A flat, exposed β-sheet is awkward to bind: with little shelter from water, every hydrogen bond or salt bridge must compete with solvent. This site on a DUF4377 domain-containing protein from Bacteroidota consists mostly of strands, mixing hydrophobic side chains with hydroxyls and charges of both signs.

Target sequence: MKNLIYIPIILLIIFACEKESTIVKVQYKVRKAYSETEITYRDVEKNLKTEMVDFQSGEDVWQYSFEGEKGDIVYISTRYVDSTSSVKVQVLLDGKIYKEGSSNNEPGIYVTISGTIPY

Starting minibinder, 82 residues: QHHLSPEEQEEEKQKRKFYRQIGQHAYQKNPEYFNPEQKKEIQELIQQEDLTEKQAKRLSDLMHQVAKQNPEDREMLKQLDQ

Predicted structure:
Amino acid sequence: MKNLIYIPIILLIIFACEKESTIVKVQYKVRKAYSETEITYRDVEKNLKTEMVDFQSGEDVWQYSFEGEKGDIVYISTRYVDSTSSVKVQVLLDGKIYKEGSSNNEPGIYVTISGTIPY
Amino acid sequence: QHHLSPEEQEEEKQKRKFYRQIGQHAYQKNPEYFNPEQKKEIQELIQQEDLTEKQAKRLSDLMHQVAKQNPEDREMLKQLDQ
Repeated sequence: MKNLIYIPIILLIIFACEKESTIVKVQYKVRKAYSETEITYRDVEKNLKTEMVDFQSGEDVWQYSFEGEKGDIVYISTRYVDSTSSVKVQVLLDGKIYKEGSSNNEPGIYVTISGTIPY
Repeated sequence: QHHLSPEEQEEEKQKRKFYRQIGQHAYQKNPEYFNPEQKKEIQELIQQEDLTEKQAKRLSDLMHQVAKQNPEDREMLKQLDQ
């Protein structure tokens, strides 16, 4: 069975791309929520974990932080059913917004962020 | 012929594991989106600890099929392509 990738240019890139850190601080944040919210995310052990979080006010912030590596998958998905609630979901890499999404008064909608940590 | 480095091989394995986890989560949360034949197939795929490349492709195809059947939640299931 042949692989479509035939040119191993990685060795040349390694020569030019030396001892730079591959570690990236990953933060997931969920905010602006006013009700029980389902949060599913890829944790530091690379497993999907689901938490049910009962947000009492829009000032509550749920957060999960870990050290990831360039090339790793990040994933978080949220859902609420209360028609008066909302959600804002953020993924930060090294303290900078990587991606974010929100939903307002739209119960049952998944707000999902996924991607690969850029090199 | 091994064109992938150990790191690349691990990345491919983690991608297949991630797809299995997403499929499992989608089925657990929205089993009503799957018809009986799809339920049987998804259950067989997600029970496997390590999916082969062929099985992972089949899982992806199944999830796209389910997404097309349920347009109101198409955005959620689109994440399976990431």

Structures and outcomes alike were computed, so each verdict comes from prediction rather than an assay.

The binder laid its first helix across the site, while a loop near its C-terminus reached target Tyr110 and Thr112. Every change below was made in the binder, starting from the running best.

The first mutant changed Leu4 to Ser and Gln14 to Tyr. Leu4, in a loop, had no steady contact; helical Gln14 rested against target Lys46. Following these changes, predicted binding fell sharply. No reliable pose emerged, leaving the cause uncertain.

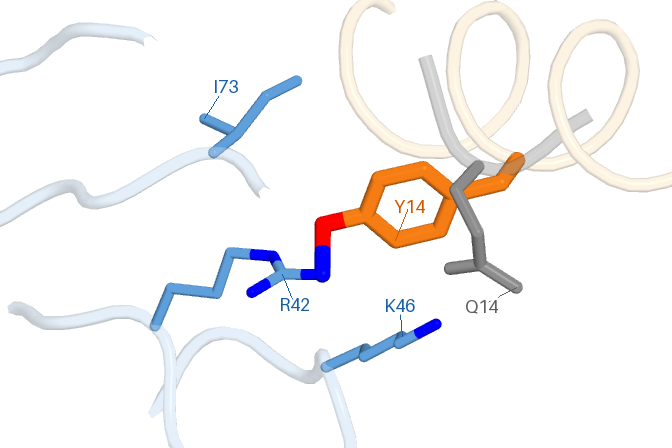
Gln14 to Tyr near target Arg42, Lys46 and Ile73, with the old side chain gray, the new orange and target residues blue. Only one of the repeated predictions is pictured each time, with dashes for its possible hydrogen bonds; the description keeps to bonds found in a majority of the models.

Next came Phe18 to Met and Asn30 to Gln. Helical Phe18 lay against target Arg42, Ile73 and Tyr75, while loop residue Asn30 grazed target Tyr110. Against the running best, this mutant lost on predicted binding. Its placement was uncertain, but flexible methionine may have covered that patch less well than a flat ring.

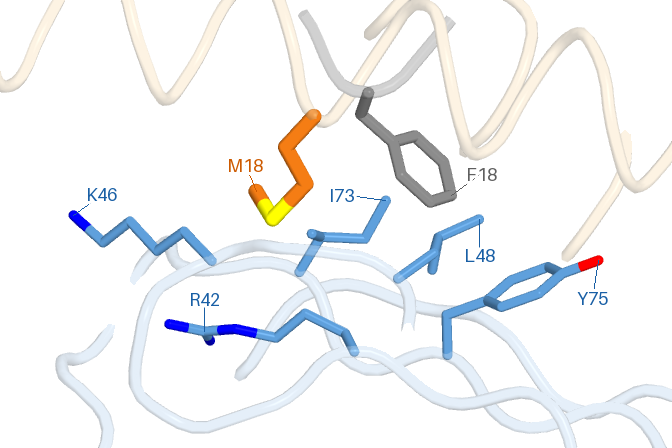
Phe18 to Met near target Arg42, Ile73 and Tyr75.

Another mutant combined Lys29 to Arg, Glu72 to Gly and Glu75 to Phe. Lys29, on the helix, formed a salt bridge with target Glu38; neither loop glutamate had a steady partner. The affinity prediction was a large improvement, making this the running best. Arg29 kept the bridge, Gly72 stayed free and Phe75 brushed target Tyr110. The pose shifted: binder Asp73 paired backbones with target Tyr110, and binder Met76 gained packing on target Thr40 and a backbone hydrogen bond to target Tyr75. Shedding two charges may have helped the loop settle, though no change was tested alone.

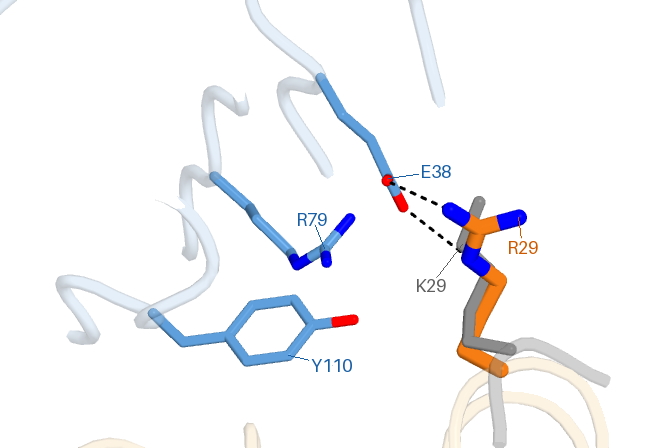
Lys29 to Arg near target Glu38, Arg79 and Tyr110.

Consider Gln9 to Glu, Arg29 to Leu and Met76 to Lys. Helical Gln9 had no steady partner, Arg29 bridged to target Glu38, and Met76 nestled against target Thr40 and Tyr110. The combination was predicted to hurt binding badly. No dependable pose resulted; removing a salt bridge and charging a packing residue were both plausible causes.

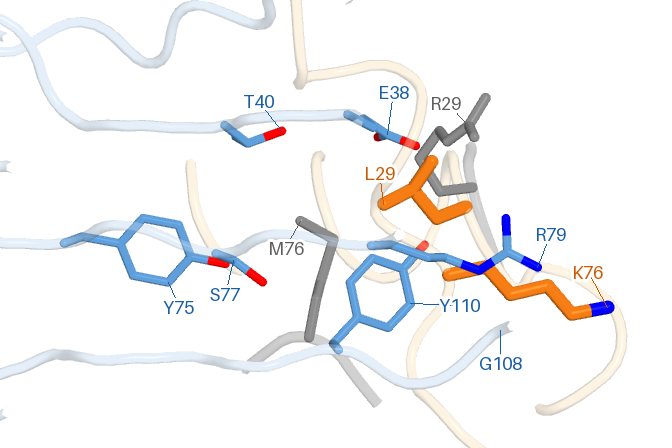
Met76 to Lys and Arg29 to Leu, overlaid on the earlier pose, near target Glu38, Thr40 and Tyr110.

Glu7 to Pro, Arg29 to His and Met76 to Phe revisited those two contacts, along with a helix position lacking any steady partner. Afterward, the complex showed impaired binding in the model. Pro7 remained free and His29 hydrogen-bonded to target Glu38, but the pose shifted, Phe76 disengaged and binder Asp73 lost its backbone pairing. A rigid ring may not have fitted where methionine could bend.

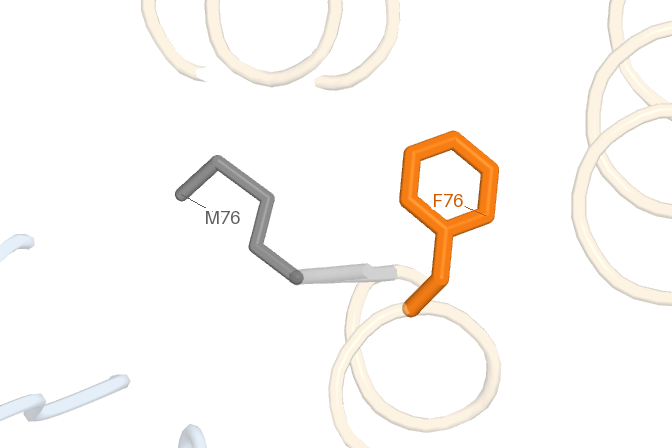
Met76 to Phe, with the old binder overlaid on the new pose and no target residue close enough to draw.

The next mutant carried Lys17 to Gln, Gln21 to Tyr and Lys78 to Glu. On the helix, Lys17 skimmed target residues 45 to 47, and Gln21 hydrogen-bonded to target Asn47 and touched Leu48; in the loop, Lys78 lay against target Thr112. Against the running best, the mutant lost heavily on computed binding. In a different pose, Gln17 met target Ile73, Tyr21 reached target Arg42, Leu48, Ile73 and Tyr75, and Glu78 grazed target Tyr110. Tyrosine's new contacts may have come at the expense of the original fit.

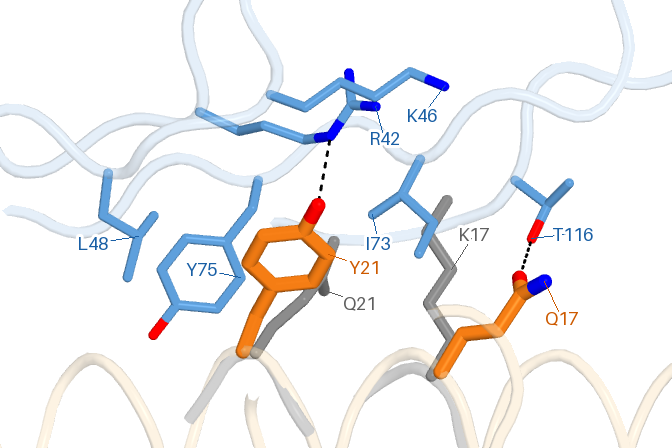
Gln21 to Tyr and Lys17 to Gln, with the old binder overlaid on the new pose, near target Arg42, Leu48, Ile73 and Tyr75.

Glu7 to Lys and Glu11 to Gln altered the helix's early turns, where only Glu11 had a steady contact, a hydrogen bond to target Tyr119. Predicted affinity improved, and this became the running best. Gln11 kept the bond, Lys7 brushed target Glu69, Lys70 and Tyr119, and binder Arg74 gained a salt bridge to target Glu106. Less negative charge near target Glu69 plausibly helped.

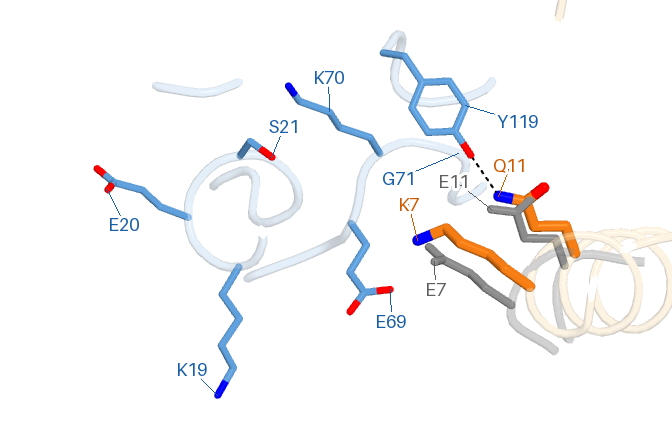
Glu11 to Gln and Glu7 to Lys near target Glu69, Lys70 and Tyr119.

Now take Lys7 to Ala, Ile22 to Val and Asp73 to Lys. Lys7 had those light contacts, helical Ile22 sat against target Leu48 and Tyr75, and Asp73 paired with target Tyr110. Together the changes were expected to hurt binding. Ala7 and Lys73 had no steady partners, and the shorter Val22 reached only target Tyr75, so several small losses may have accumulated.

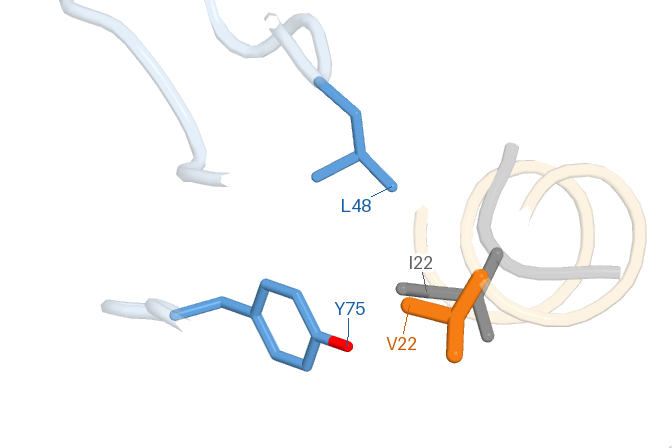
Ile22 to Val near target Leu48 and Tyr75.

Gln14 to Tyr, Arg29 to Lys and Met76 to Leu followed. Gln14 by then hydrogen-bonded to target Arg42, Arg29 bridged to target Glu38, and Met76 contacted target Thr40, Tyr75 and Tyr110. With these changes, modelled binding was greatly impaired. Tyr14 leaned on target Lys46 and Ile73 and Lys29 kept the bridge, but Leu76 lost its hold. Perhaps a branched side chain could not reproduce methionine's reach.

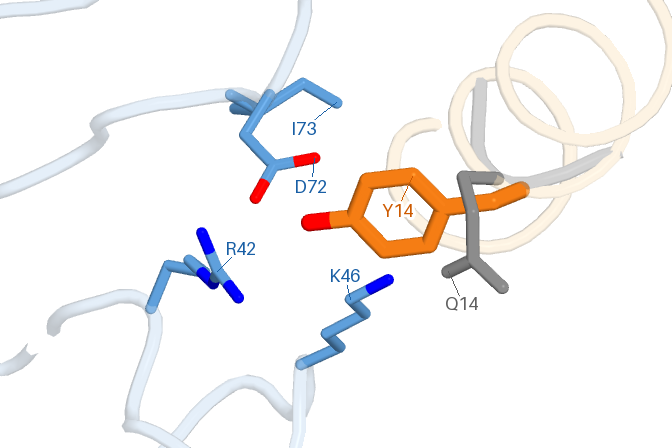
Gln14 to Tyr near target Arg42, Lys46 and Ile73.

Within the loop came Phe75 to Tyr, Met76 to Phe and Asp81 to Leu. Phe75 had grazed target Tyr110, Met76 had packed against it and Thr40, and Asp81 had formed a salt bridge with target Lys99. This mutant was predicted to bind less well than the running best. None of the replacements made steady contact, and binder Asp73 came unpaired, suggesting that the loop had loosened.

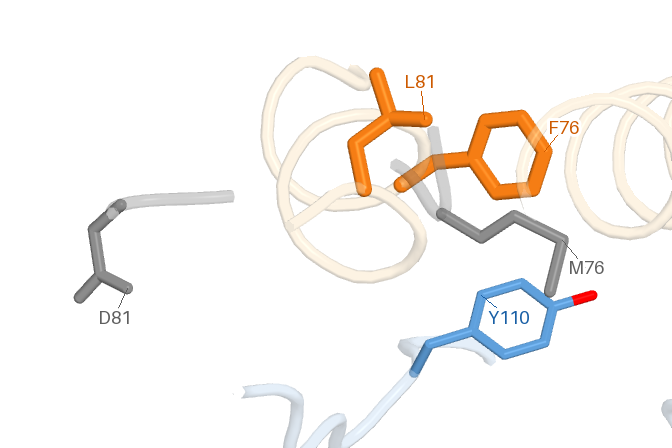
Met76 to Phe and Asp81 to Leu, with the old binder overlaid on the new pose, near target Tyr110.

Lys17 to Arg and Gln21 to His replaced two helix residues that both hydrogen-bonded to target Asn47; Gln21 also bonded to the target's Lys46 backbone. Computed affinity declined steeply. Arg17 had no steady partner, and His21 kept only packing on target Leu48. These bonds probably depended on side-chain length and geometry as well as polarity.

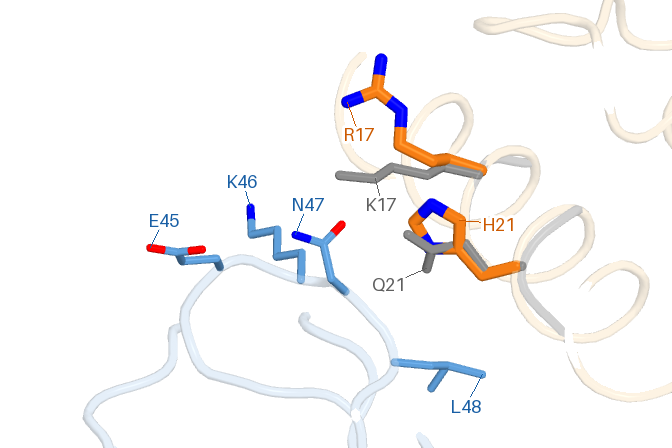
Gln21 to His and Lys17 to Arg near target Lys46, Asn47 and Leu48.

Turn to Ile22 to Thr, Arg74 to Gln and Asp81 to Leu. Ile22 covered target Leu48 and Tyr75, while Arg74 and Asp81 bridged to target Glu106 and Lys99, respectively. The set was predicted to weaken binding. Thr22 kept both neighbors, but Gln74 merely brushed target Ile109 and Leu81 was free. The lost salt bridges, or a hydroxyl in a hydrophobic patch, could have been responsible.

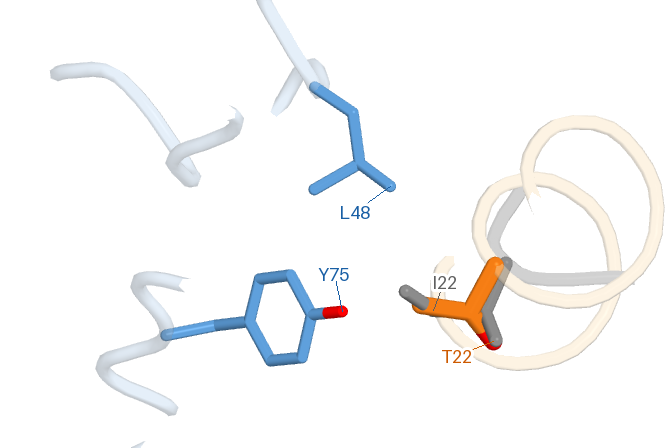
Ile22 to Thr near target Leu48 and Tyr75.

Arg29 to Lys, Asp73 to Asn and Phe75 to Gln replaced the partner of target Glu38 and two residues touching target Tyr110. Following these changes, predicted binding fell. Lys29 kept the salt bridge and Gln75 gained a backbone hydrogen bond to target Thr112, but Asn73 lost the backbone pairing. Since the backbone atoms were chemically unchanged, the loop's shape had probably altered.

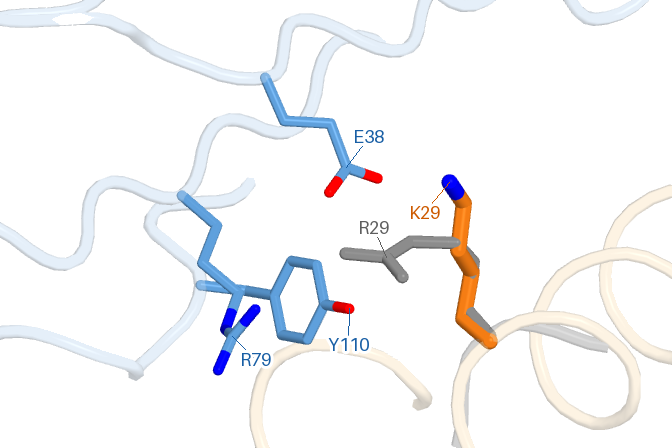
Arg29 to Lys near target Glu38, Arg79 and Tyr110.

Then came Gln14 to Glu, Ile22 to Met and Phe75 to Asp. Gln14 had engaged target Arg42 and Lys46, Ile22 target Leu48 and Tyr75, and Phe75, lightly, target Tyr110. Against the running best, this mutant was predicted to lose by a wide margin. Met22 kept its neighbors, Asp75 skimmed target Tyr110 and Thr112, and Glu14 only grazed its former partners despite their opposite charge. The new acids may have paid for partial desolvation without earning salt bridges.

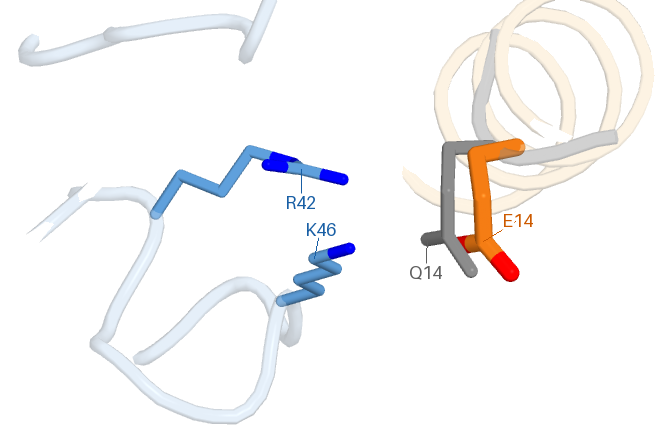
Gln14 to Glu near target Arg42 and Lys46.

Lys17 to Tyr and Phe18 to Ile changed adjacent helix residues, one bonded to target Asn47, the other resting on target Ile73 and Tyr75. The affinity forecast was a large decline. No trustworthy pose emerged, though the earlier result with Met18 also hinted that the phenyl ring mattered.

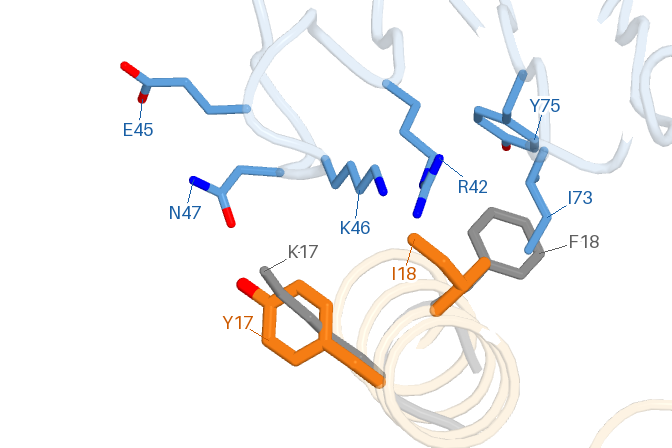
Phe18 to Ile and Lys17 to Tyr, overlaid on the earlier pose, near target Asn47, Ile73 and Tyr75.

Consider next Arg29 to Ser, Gln79 to Lys and Gln82 to Asn. Arg29 bridged to target Glu38, albeit near the like-charged target Arg79; the loop glutamines skimmed target Ser114, Thr116 and Pro118. These changes were expected to hurt binding. Lys79 still grazed target Ser114, Asn82 was free, and Ser29 only brushed target Tyr110. The missing salt bridge was the likeliest cause.

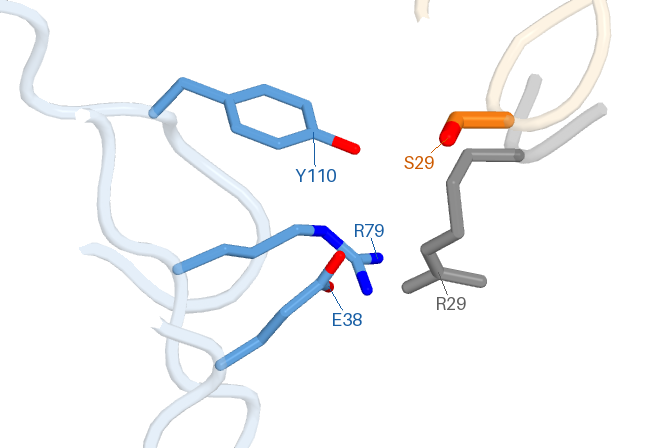
Arg29 to Ser near target Glu38, Arg79 and Tyr110.

Another loop mutant joined Phe75 to Leu, Lys78 to Val and Gln79 to Asp. Phe75 and Gln79 had grazed target Tyr110 and Ser114, respectively; Lys78 lay on target Thr112 and made a backbone hydrogen bond to target Ser114. Afterward, the complex showed improved predicted binding, and the mutant became the running best. Leu75 and Val78 made light contacts, and Asp79 took over the bond to target Ser114. Binder Leu77 gained a backbone bond to target Tyr75, Met76 reached target Ser77 and Phe18 reached target Leu48. A better-seated loop apparently outweighed losing Gln14's contacts and Gln21's bond to target Asn47.

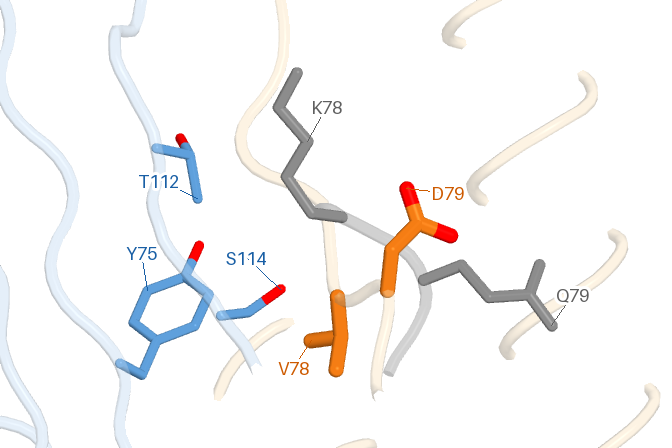
Lys78 to Val and Gln79 to Asp near target Tyr75, Thr112 and Ser114.

Gln11 to Arg and Leu80 to Asn came next. Gln11 hydrogen-bonded to target Tyr119, and Leu80, in the loop, covered target Ile73, Ser114 and Gly115. This mutant lost to the running best on modelled binding. Arg11 switched to the backbone of target Lys70 and Gly71, while Asn80 made no steady contact. New salt bridges elsewhere apparently did not repay the lost hydrophobic packing.

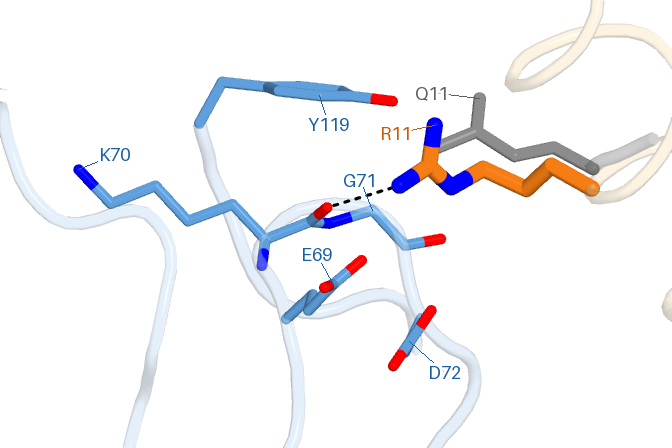
Gln11 to Arg near target Lys70, Gly71 and Tyr119.

Phe18 to Trp, Asp79 to Pro and Leu80 to Val altered the ring spanning target Arg42, Leu48, Ile73 and Tyr75, the residue bonded to target Ser114, and the leucine packed beside it. Predicted affinity dropped sharply. In a different pose, Trp18 lay against target Arg42 and Lys46, while Pro79 and Val80 lay by target Thr116. Tryptophan may have been too bulky, and proline, lacking an amide hydrogen, may have disrupted the loop's bonding.

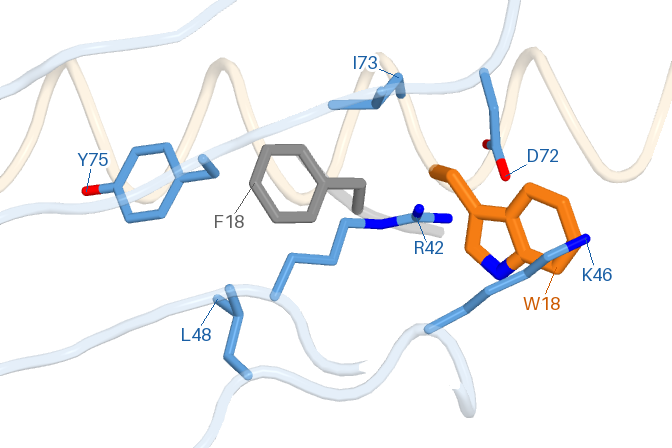
Phe18 to Trp near target Arg42, Lys46, Leu48, Ile73 and Tyr75.

The best design overall carried Lys7, Gln11, Arg29, Gly72, Leu75, Val78 and Asp79. It had a confidently modelled interface and was predicted to bind far better than the start.

Final sequence: QHHLSPKEQEQEKQKRKFYRQIGQHAYQRNPEYFNPEQKKEIQELIQQEDLTEKQAKRLSDLMHQVAKQNPGDRLMLVDLDQ

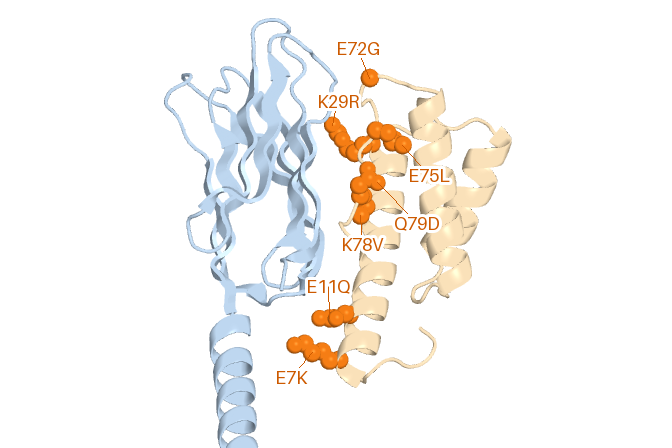
The whole final complex, with the target pale blue, the binder pale orange and side chains differing from the start as orange spheres.

Because changes always came in groups, lessons about single positions remain inferences. The predictions favor a hydrophobic center, with binder Phe18, Ile22 and Leu80 covering target Leu48, Ile73 and Tyr75, and flexible Met76 against target Thr40, Ser77 and Tyr110. Around it they favor polar partners: binder Gln11 for target Tyr119, His25 for target Thr40 and Thr50, and a long positive side chain at 29, preferably arginine, for target Glu38. They also favor a loop whose residues 73, 77 and 79 can make backbone hydrogen bonds with the target, and less negative charge early in the helix. They disfavor rings at binder positions 14 and 21, acids at 14 and 75, smaller or polar residues at 22 and 80, and any of the tested replacements for Phe18 or Met76.